The binder covers a surface of a bacterial HTH arsR-type domain-containing protein formed by two helices and a neighbouring pair of strands. Nonpolar side chains mix here with serines and a glutamine, and several lysines supply positive charge. The binder is a 72-residue minibinder with three helices.

Target sequence: MKTNHLESAKVFKAFCDETRLAILEMLQSGEKCACVLLEEVEVGQSTLSHHMKILLESGVISARKEGKWTYYSINEQGRKRALGLLQAITETPMLTGEADEKCCEKESVL

Starting binder sequence: GNFFSEEDEEEIAILIEIAEGLPPEQLERQFAQMKAEVAAVEGDDSDEARKLRRMFEAFRDFYNERMRELNQ

Modelled complex:
């Protein structure tokens, strides 16, 4: 299975920060308004908008607007995609007998 | 470089979307907090400081417009 490394990195970026992990934990209990996230995570609004951009770009969360309010939630399809990408790029097939990699060339032995 | 301007525009859009939904008291606290953050990086020429100032300019414009509306 081929992966687009640029797009895969955007997905994994969702998980590579303590604040983004905390936001994801909060969203496990359901959809939350941006004002609630802002109070609970104890970061400024510029910092929150930065993290939400990364989380939205990853596909792991979704946003919906209702009037002037923005609500965030875990995107189930994005969650499944992230799990599949991790599995695909770290899976080791059971291989026997056929290793065809050259080692780096070493200094000459005299 | 100036490549932050495209990514900055996405973050600014999210910043404003969040601000639209804040109760007035929370909006005032967030404005005061970002103003202080910008003041703390006065004279800092890093890309991070330039981005913060740009975000603050957009937030300030929104905040001023919202306060005009509330004062009607």
């Amino acid at each position: 299975m081929k992966t687009n490394h640029l797009e895969s990195a955007k997905v994994f970026k969702a998980f590579c920060d303590e604040t983004r992990l905390a936001i994801l934990e909060m969203l496990q209990s359901g959809e939350k308004c941006a004002c609630v996230l802002l109070e609970e995570v104890e970061v400024g609004q510029s910092t929150l908008s930065h993290h939400m951009k990364i989380l939205l770009e990853s596909g792991v969360i979704s946003a919906r607007k209702e009037g002037k309010w923005t609500y965030y939630s875990i995107n189930e399809q994005g969650r499944k995609r992230a799990l599949g990408l991790l599995q695909a790029i770290t899976e080791t097939p059971m291989l026997t007998g056929e290793a065809d990699e050259k080692c780096c060339e070493k200094e000459s032995v005299l | 470089g100036n490549f932050f301007s495209e990514e900055d525009e996405e973050e600014i859009a999210i910043l404003i979307e969040i601000a639209e939904g804040l109760p007035p008291e929370q909006l005032e606290r967030q404005f005061a907090q970002m103003k202080a953050e910008v003041a703390a990086v006065e004279g800092d020429d890093s890309d991070e400081a330039r981005k913060l100032r740009r975000m603050f300019e957009a937030f300030r414009d929104f905040y001023n417009e919202r306060m005009r509306e509330l004062n009607q």

At the start, the binder's first helix lays Ile14, Leu15 and Ile18 along the target helix running from Gln45 to Leu56. The following loop and second helix meet target Cys35, Leu38 and Glu39. Each candidate adds mutations to the template, the best binder so far. All structures and effects on binding described here are computed, and only experiments could confirm them.

## Candidate 1

With Leu15→Phe, Glu17→Asp, Ala58→Leu and Arg66→Glu, predicted affinity rises. In the first helix, Phe15 keeps leucine's backbone hydrogen bond to target Gln45 and its packing against Gln45 and Ser49, while the broader ring also reaches Ser46. Asp17 forms a salt bridge with target Lys65, which the longer glutamate only grazed.

In the third helix, replacing Arg66 removes a positive charge near target Lys68, and position 58 remains out of contact. Binder Gly21 loses its backbone hydrogen bond to target Lys68, and binder Phe59 eases away from target Gln45. Better packing and charge matching plausibly outweigh these losses, although no single mutation can be credited. All four enter the template.

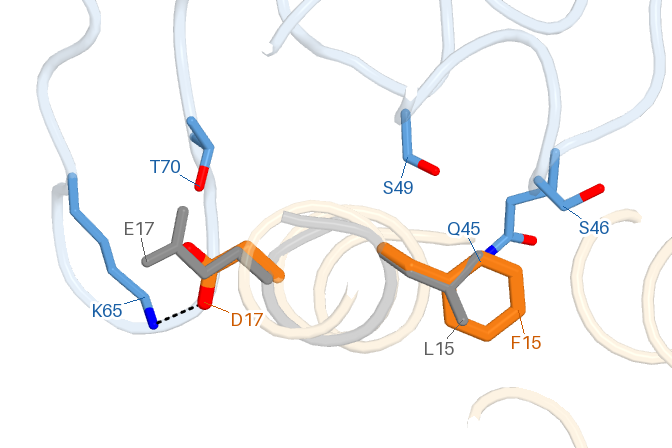
Leu15→Phe and Glu17→Asp, with old side chains in gray, new ones in orange, and target Gln45, Ser46, Ser49, Lys65 and Thr70 in blue. These views use one predicted model apiece and draw its polar contacts as dashes; the text follows the consensus of the predictions, so the two can differ.

## Candidate 2

The combination of Phe15→Met, Asp17→Glu, Leu22→Phe and Asn64→Asp is inferior by the score. Flexible Met15 holds target Gln45 but releases both serines, and Glu17 gives up the salt bridge to target Lys65. In the loop, Phe22 adds contact with target Gln45, apparently too little to compensate. Position 64 stays off the interface, and the template is unchanged.

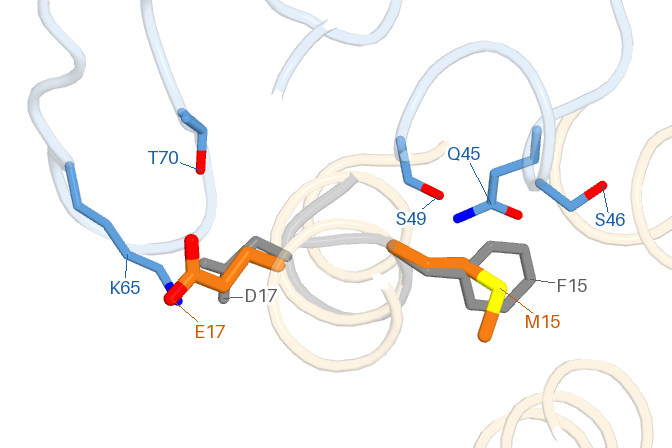
Phe15→Met and Asp17→Glu beside target Gln45, Ser46, Ser49 and Lys65.

## Candidate 3

Phe15→Ser and Leu52→Asn make predicted affinity fall sharply. Ser15 adds a hydrogen bond to target Gln45 but loses all of the ring's packing. In the third helix, Asn52 loses only a faint contact with target Ser46. A small polar group seems a poor replacement for the surface that phenylalanine covers.

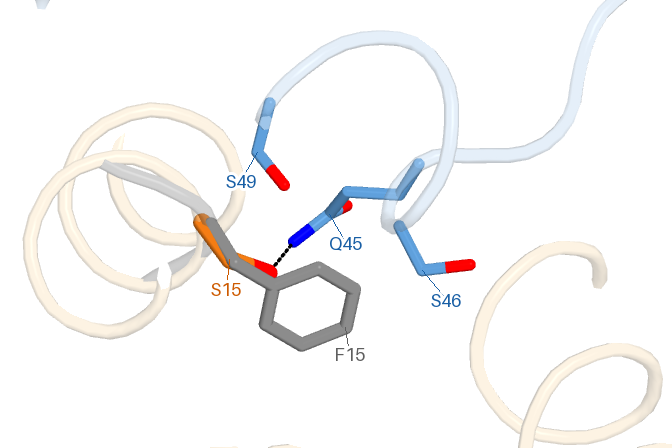
Phe15→Ser with target Gln45, Ser46 and Ser49.

## Candidate 4

Pairing Phe15→Ser with Glu37→Leu gives a candidate far inferior by the score. Ser15 again trades packing for a hydrogen bond, while position 37, in the second helix, only brushes target Ser46 before and after. Two large declines sharing one mutation point to the missing ring as the likely cause.

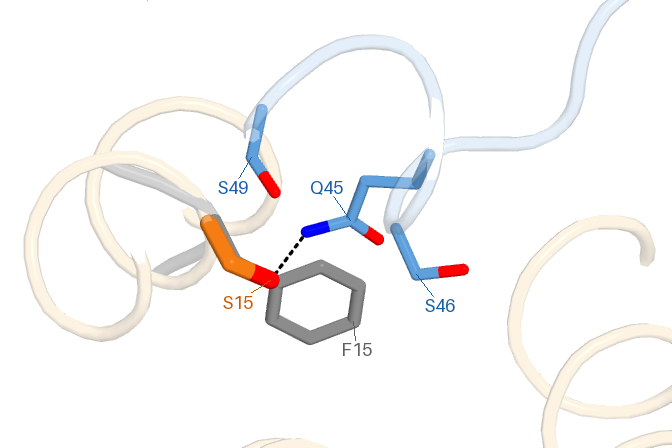
Phe15→Ser facing target Gln45, Ser46 and Ser49.

## Candidate 5

After Glu11→Lys, Gln33→Tyr, Leu52→Ala and Phe59→Leu, predicted affinity falls steeply. Binder Glu11 lies against target Ser49 and His50, whereas Lys11 lies against His50 and Lys53, where like charges may repel. The other mutations remove light contacts with target Gly44, Ser46 and Gln45, respectively, and binder Phe15 slips off target Ser49. The charge reversal is therefore only one possible cause.

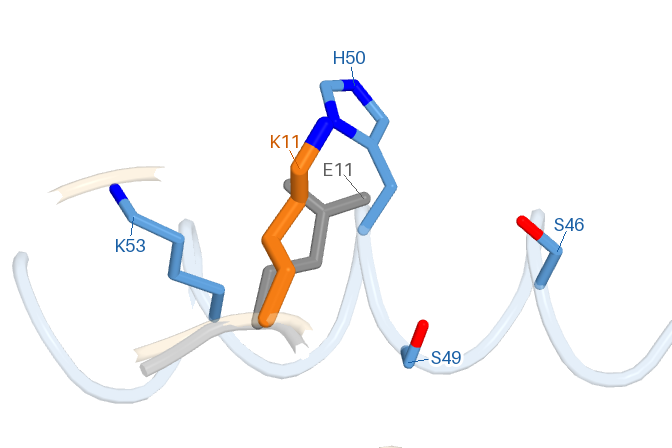
Glu11→Lys near target Ser49, His50 and Lys53.

## Candidate 6

Asp17→Gly, Pro23→Phe, Arg29→Tyr and Glu37→Tyr leave the design inferior by the score. Salt bridges disappear between binder Asp17 and target Lys65, and between binder Arg29 and target Glu39. In the loop, Phe23 only skims target Cys35, against which proline rested, and Tyr37 gains no firm contact. The lost charge pairs probably matter, and glycine may also loosen the first helix.

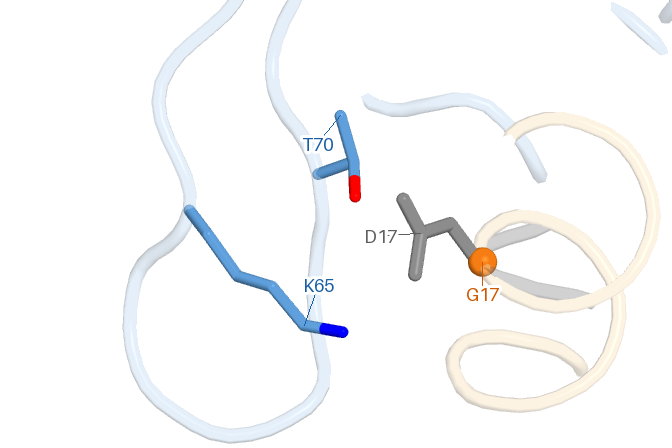
Asp17→Gly beside target Lys65 and Thr70.

## Candidate 7

With Phe15→Tyr and Gly21→Phe, predicted affinity falls greatly. The complex cannot be modelled reliably, so the new contacts are unknown. In the template, Phe15 already fits against the target helix, and Gly21 lies just within reach of target Cys35, Lys68 and Trp69. An added hydroxyl or a new ring could crowd these sites.

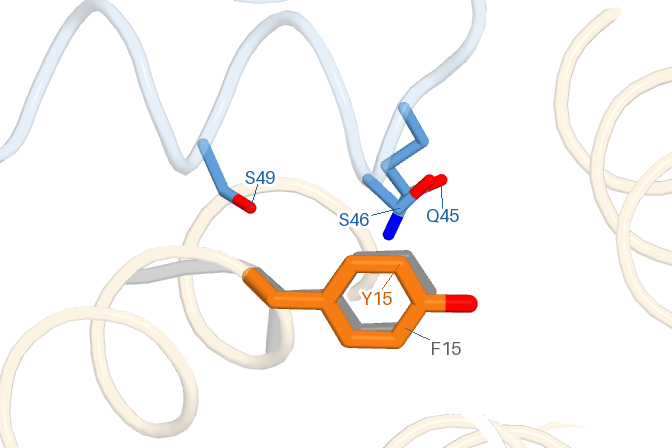
Phe15→Tyr with target Gln45, Ser46 and Ser49.

## Candidate 8

The candidate carrying Phe15→Thr, Glu20→Gln, Arg29→His and Met55→Asn is far inferior by the score. No dependable bound structure emerges to explain why. The mutations do remove the aromatic ring, along with the charges through which binder Glu20 and Arg29 pair with target Lys65 and Glu39, so several supports may fail together.

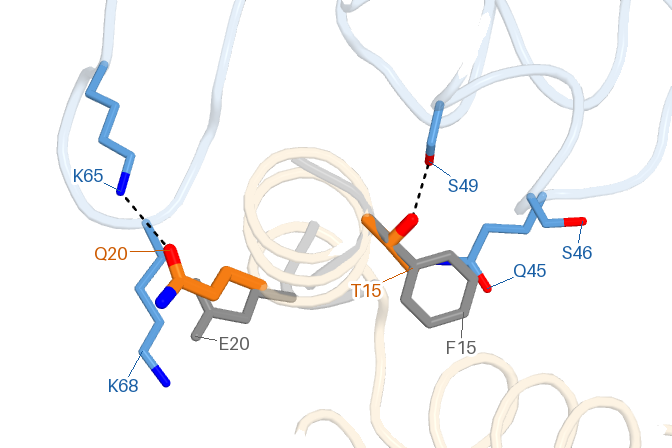
Phe15→Thr and Glu20→Gln with target Gln45, Ser46, Ser49, Lys65 and Lys68.

## Candidate 9

Glu7→Gln, Ile14→Gln, Gly21→Met and Arg29→Asn bring a large fall in predicted affinity. The binder's placement becomes uncertain. In the template, Ile14 nestles among target Ser49, Met52, Lys53 and Leu56, a largely nonpolar setting that would probably suit an amide poorly. Losing the charges at positions 7 and 29, or enlarging position 21, may contribute too.

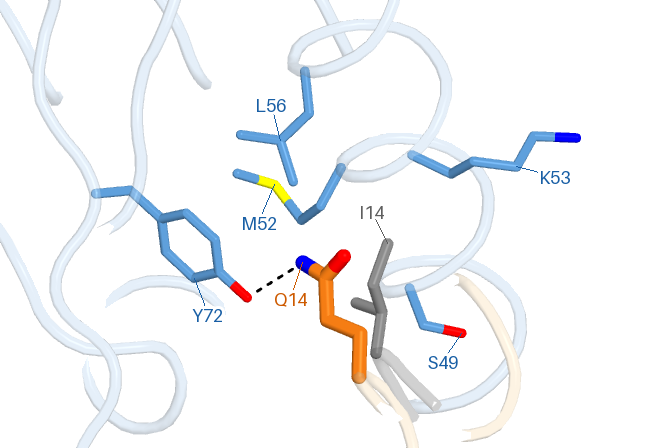
Ile14→Gln among target Ser49, Met52, Lys53, Leu56 and Tyr72.

## Candidate 10

Together, Gly21→Tyr and Gln30→Ser are markedly inferior by the score. Tyr21, at the end of the first helix, packs against target Lys68 and Trp69 and hydrogen bonds to the Lys68 backbone. Ser30 exchanges glutamine's packing against target Leu38 for a hydrogen bond to target Gln45. Meanwhile, binder Glu20 loses its salt bridge to target Lys65. The new contacts appear to be worth less than those they displace.

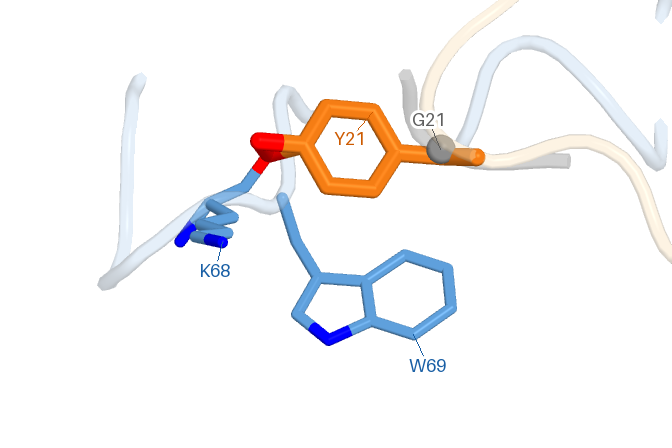
Gly21→Tyr beside target Lys68 and Trp69.

## Candidate 11

When Glu7→Lys, Glu11→Lys, Glu20→Asp and Phe59→Leu are combined, predicted affinity falls sharply. There is no trustworthy model of the new interface. Two acidic side chains near target His50 and Lys53 become basic, making repulsion a reasonable guess, and the shorter Asp20 might also struggle to reach target Lys65.

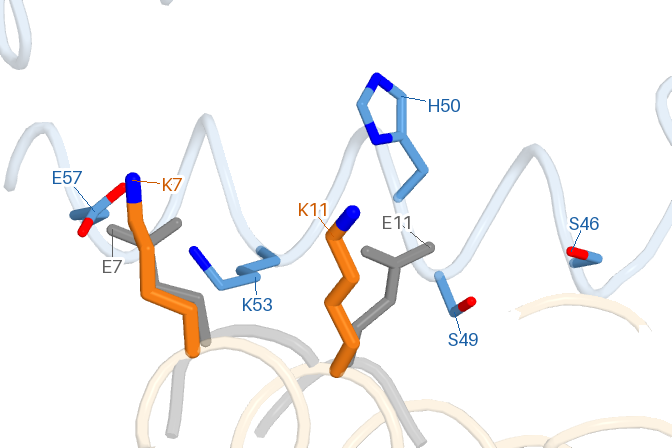
Glu11→Lys and Glu7→Lys with target Ser49, His50, Lys53 and Glu57.

## Candidate 12

Glu7→Asp, Asp17→Asn, Glu20→Gln and Gly21→Tyr yield a design far inferior by the score. Asp7 gains a salt bridge to target Lys53, Asn17 hydrogen bonds to target Thr70, and Tyr21 again rests on target Lys68 and Trp69. However, the neutral amides at 17 and 20 leave target Lys65 without either acidic partner. That loss may dominate, though bulk at position 21 remains suspect.

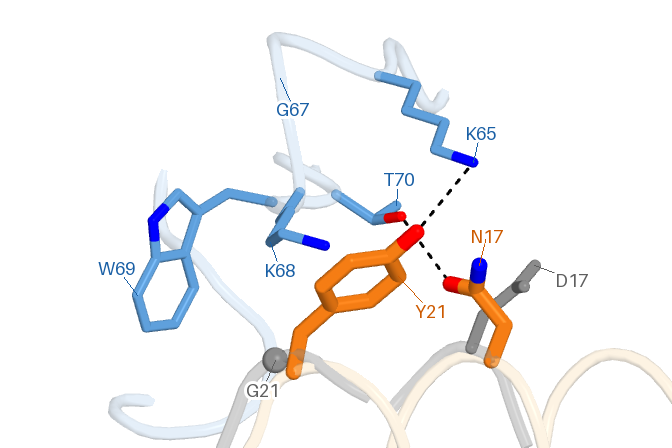
Gly21→Tyr and Asp17→Asn near target Lys65, Lys68, Trp69 and Thr70.

## Candidate 13

With Glu7→Ile, Glu10→Lys, Phe15→Met and Met55→Tyr, predicted affinity falls a long way. Ile7 leaves target Lys53 and positively charged Lys10 settles against it, although binder Asp8 supplies a new salt bridge there. Met15 again misses target Ser46 and Ser49, and Tyr55 only grazes Ser46. Reduced packing and a poorer charge match could both be responsible.

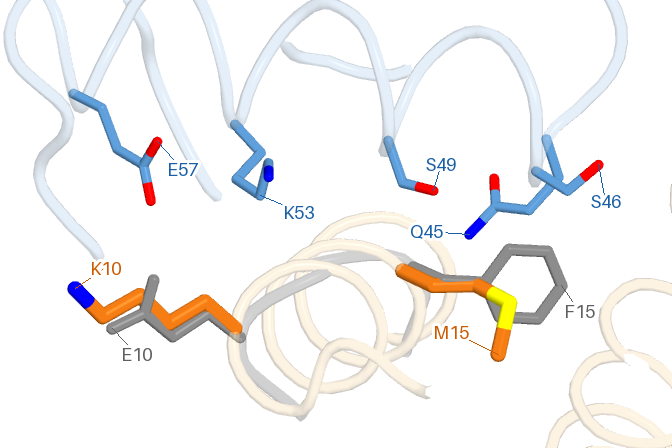
Phe15→Met and Glu10→Lys with target Gln45, Ser46, Ser49 and Lys53.

## Candidate 14

The pair Phe15→Val and Asp17→Glu is inferior by the score. Short, branched Val15 retains the backbone hydrogen bond to target Gln45 but none of the ring's packing, and binder Ile14 loses touch with target Leu56. Glu17 again fails to pair with target Lys65, suggesting that length matters here as well as charge.

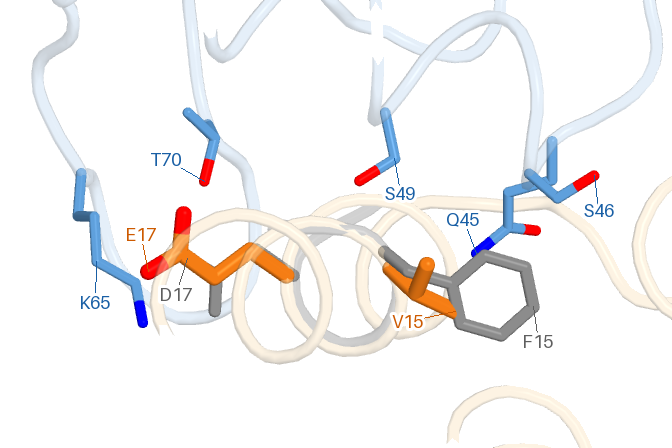
Phe15→Val and Asp17→Glu opposite target Gln45, Ser46, Ser49 and Lys65.

## Candidate 15

Ile14→Phe and Met55→Arg cause predicted affinity to fall steeply. The bound arrangement is too uncertain to read contacts from. Phenylalanine may be too bulky for isoleucine's place by target Met52 and Leu56. Alternatively, a charged arginine may be hard to accommodate where the third helix lightly meets target Ser46 and Ser49.

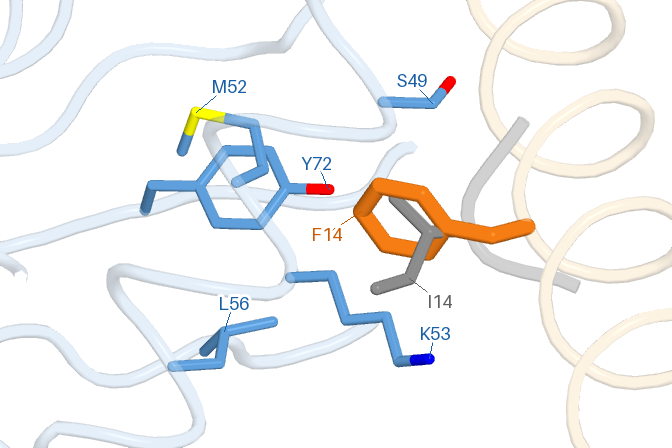
Ile14→Phe with target Ser49, Met52, Lys53, Leu56 and Tyr72.

## Candidate 16

Ala19→Ser with Gln30→Glu is superior by the score. Both positions engage target Gln45. Ser19, in the first helix, forms a hydrogen bond that alanine's methyl group cannot. Glu30, in the second, bonds to the Gln45 backbone and, unlike the serine tried earlier, preserves packing against target Leu38. Binder Phe59 also settles back onto Gln45. The gain plausibly comes from adding polar contacts while keeping existing packing, though the two mutations cannot be separated. Both join the template.

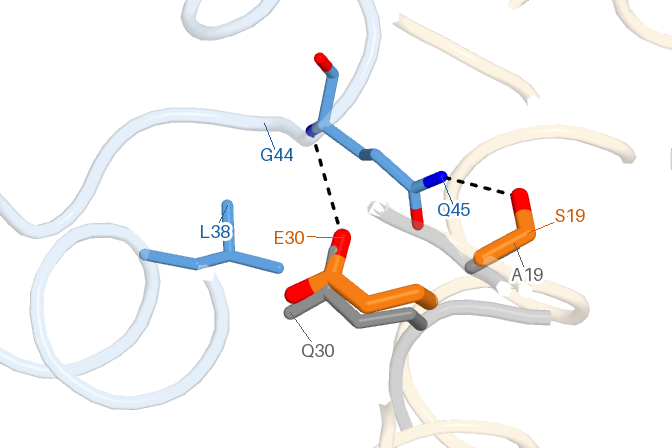
Gln30→Glu and Ala19→Ser beside target Leu38, Gly44 and Gln45.

## Candidate 17

On the updated template, Glu7→Asp, Glu11→Tyr, Gly21→Ser and Leu22→Ala make predicted affinity fall sharply. No reliable complex results. Tyrosine may disrupt the hydrogen bond from binder Glu11 to target His50, and alanine is probably too small to replace binder Leu22 against target Cys35 and Leu38. The template stands.

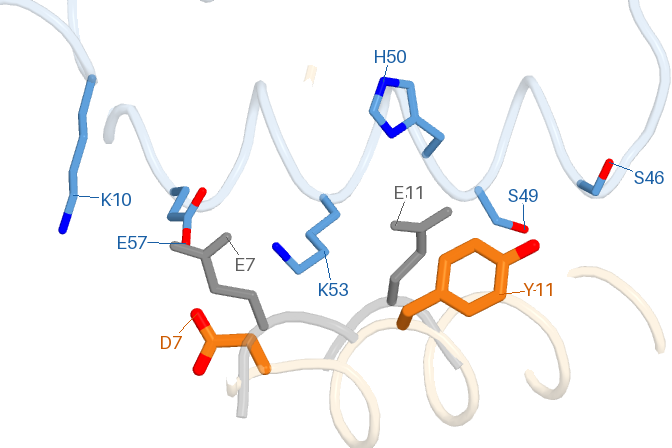
Glu11→Tyr and Glu7→Asp with target Ser49, His50, Lys53 and Glu57.

## The resulting design

Candidate 16 is the best design overall, carrying Leu15→Phe, Glu17→Asp, Ala19→Ser, Gln30→Glu, Ala58→Leu and Arg66→Glu. Its predicted affinity exceeds that of the starting binder, and its interface is modelled with confidence.

Final binder sequence: GNFFSEEDEEEIAIFIDISEGLPPEQLEREFAQMKAEVAAVEGDDSDEARKLRRMFELFRDFYNEEMRELNQ

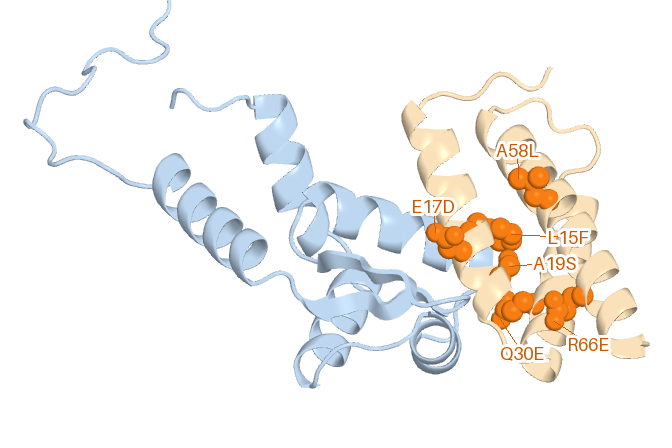
The final complex, with the target in pale blue, the binder in pale orange and side chains that differ from the start as orange spheres.

The predictions favor a nonpolar face on the binder's first helix, with Ile14 against target Met52 and Leu56, Phe15 across target Gln45, Ser46 and Ser49, and Ile18 against target Ala34 and Leu48. Binder Leu22 extends this packing to target Cys35 and Leu38.

Around that centre, they favor matched charges and hydrogen bonds. Binder Asp17 and Glu20 pair with target Lys65, binder Glu7 and Glu11 meet target Lys53 and His50, and binder Arg29 pairs with target Glu39. Binder Ser19 and Glu30 provide polar partners for target Gln45.

Because mutations come in groups, the warnings are inferences. The predictions disfavor replacing Ile14 or Phe15, enlarging Gly21, lengthening or neutralizing Asp17, removing the charge at 20 or 29, and placing lysines near target Lys53. On this surface, a new contact appears most useful when the existing packing and salt bridges survive it.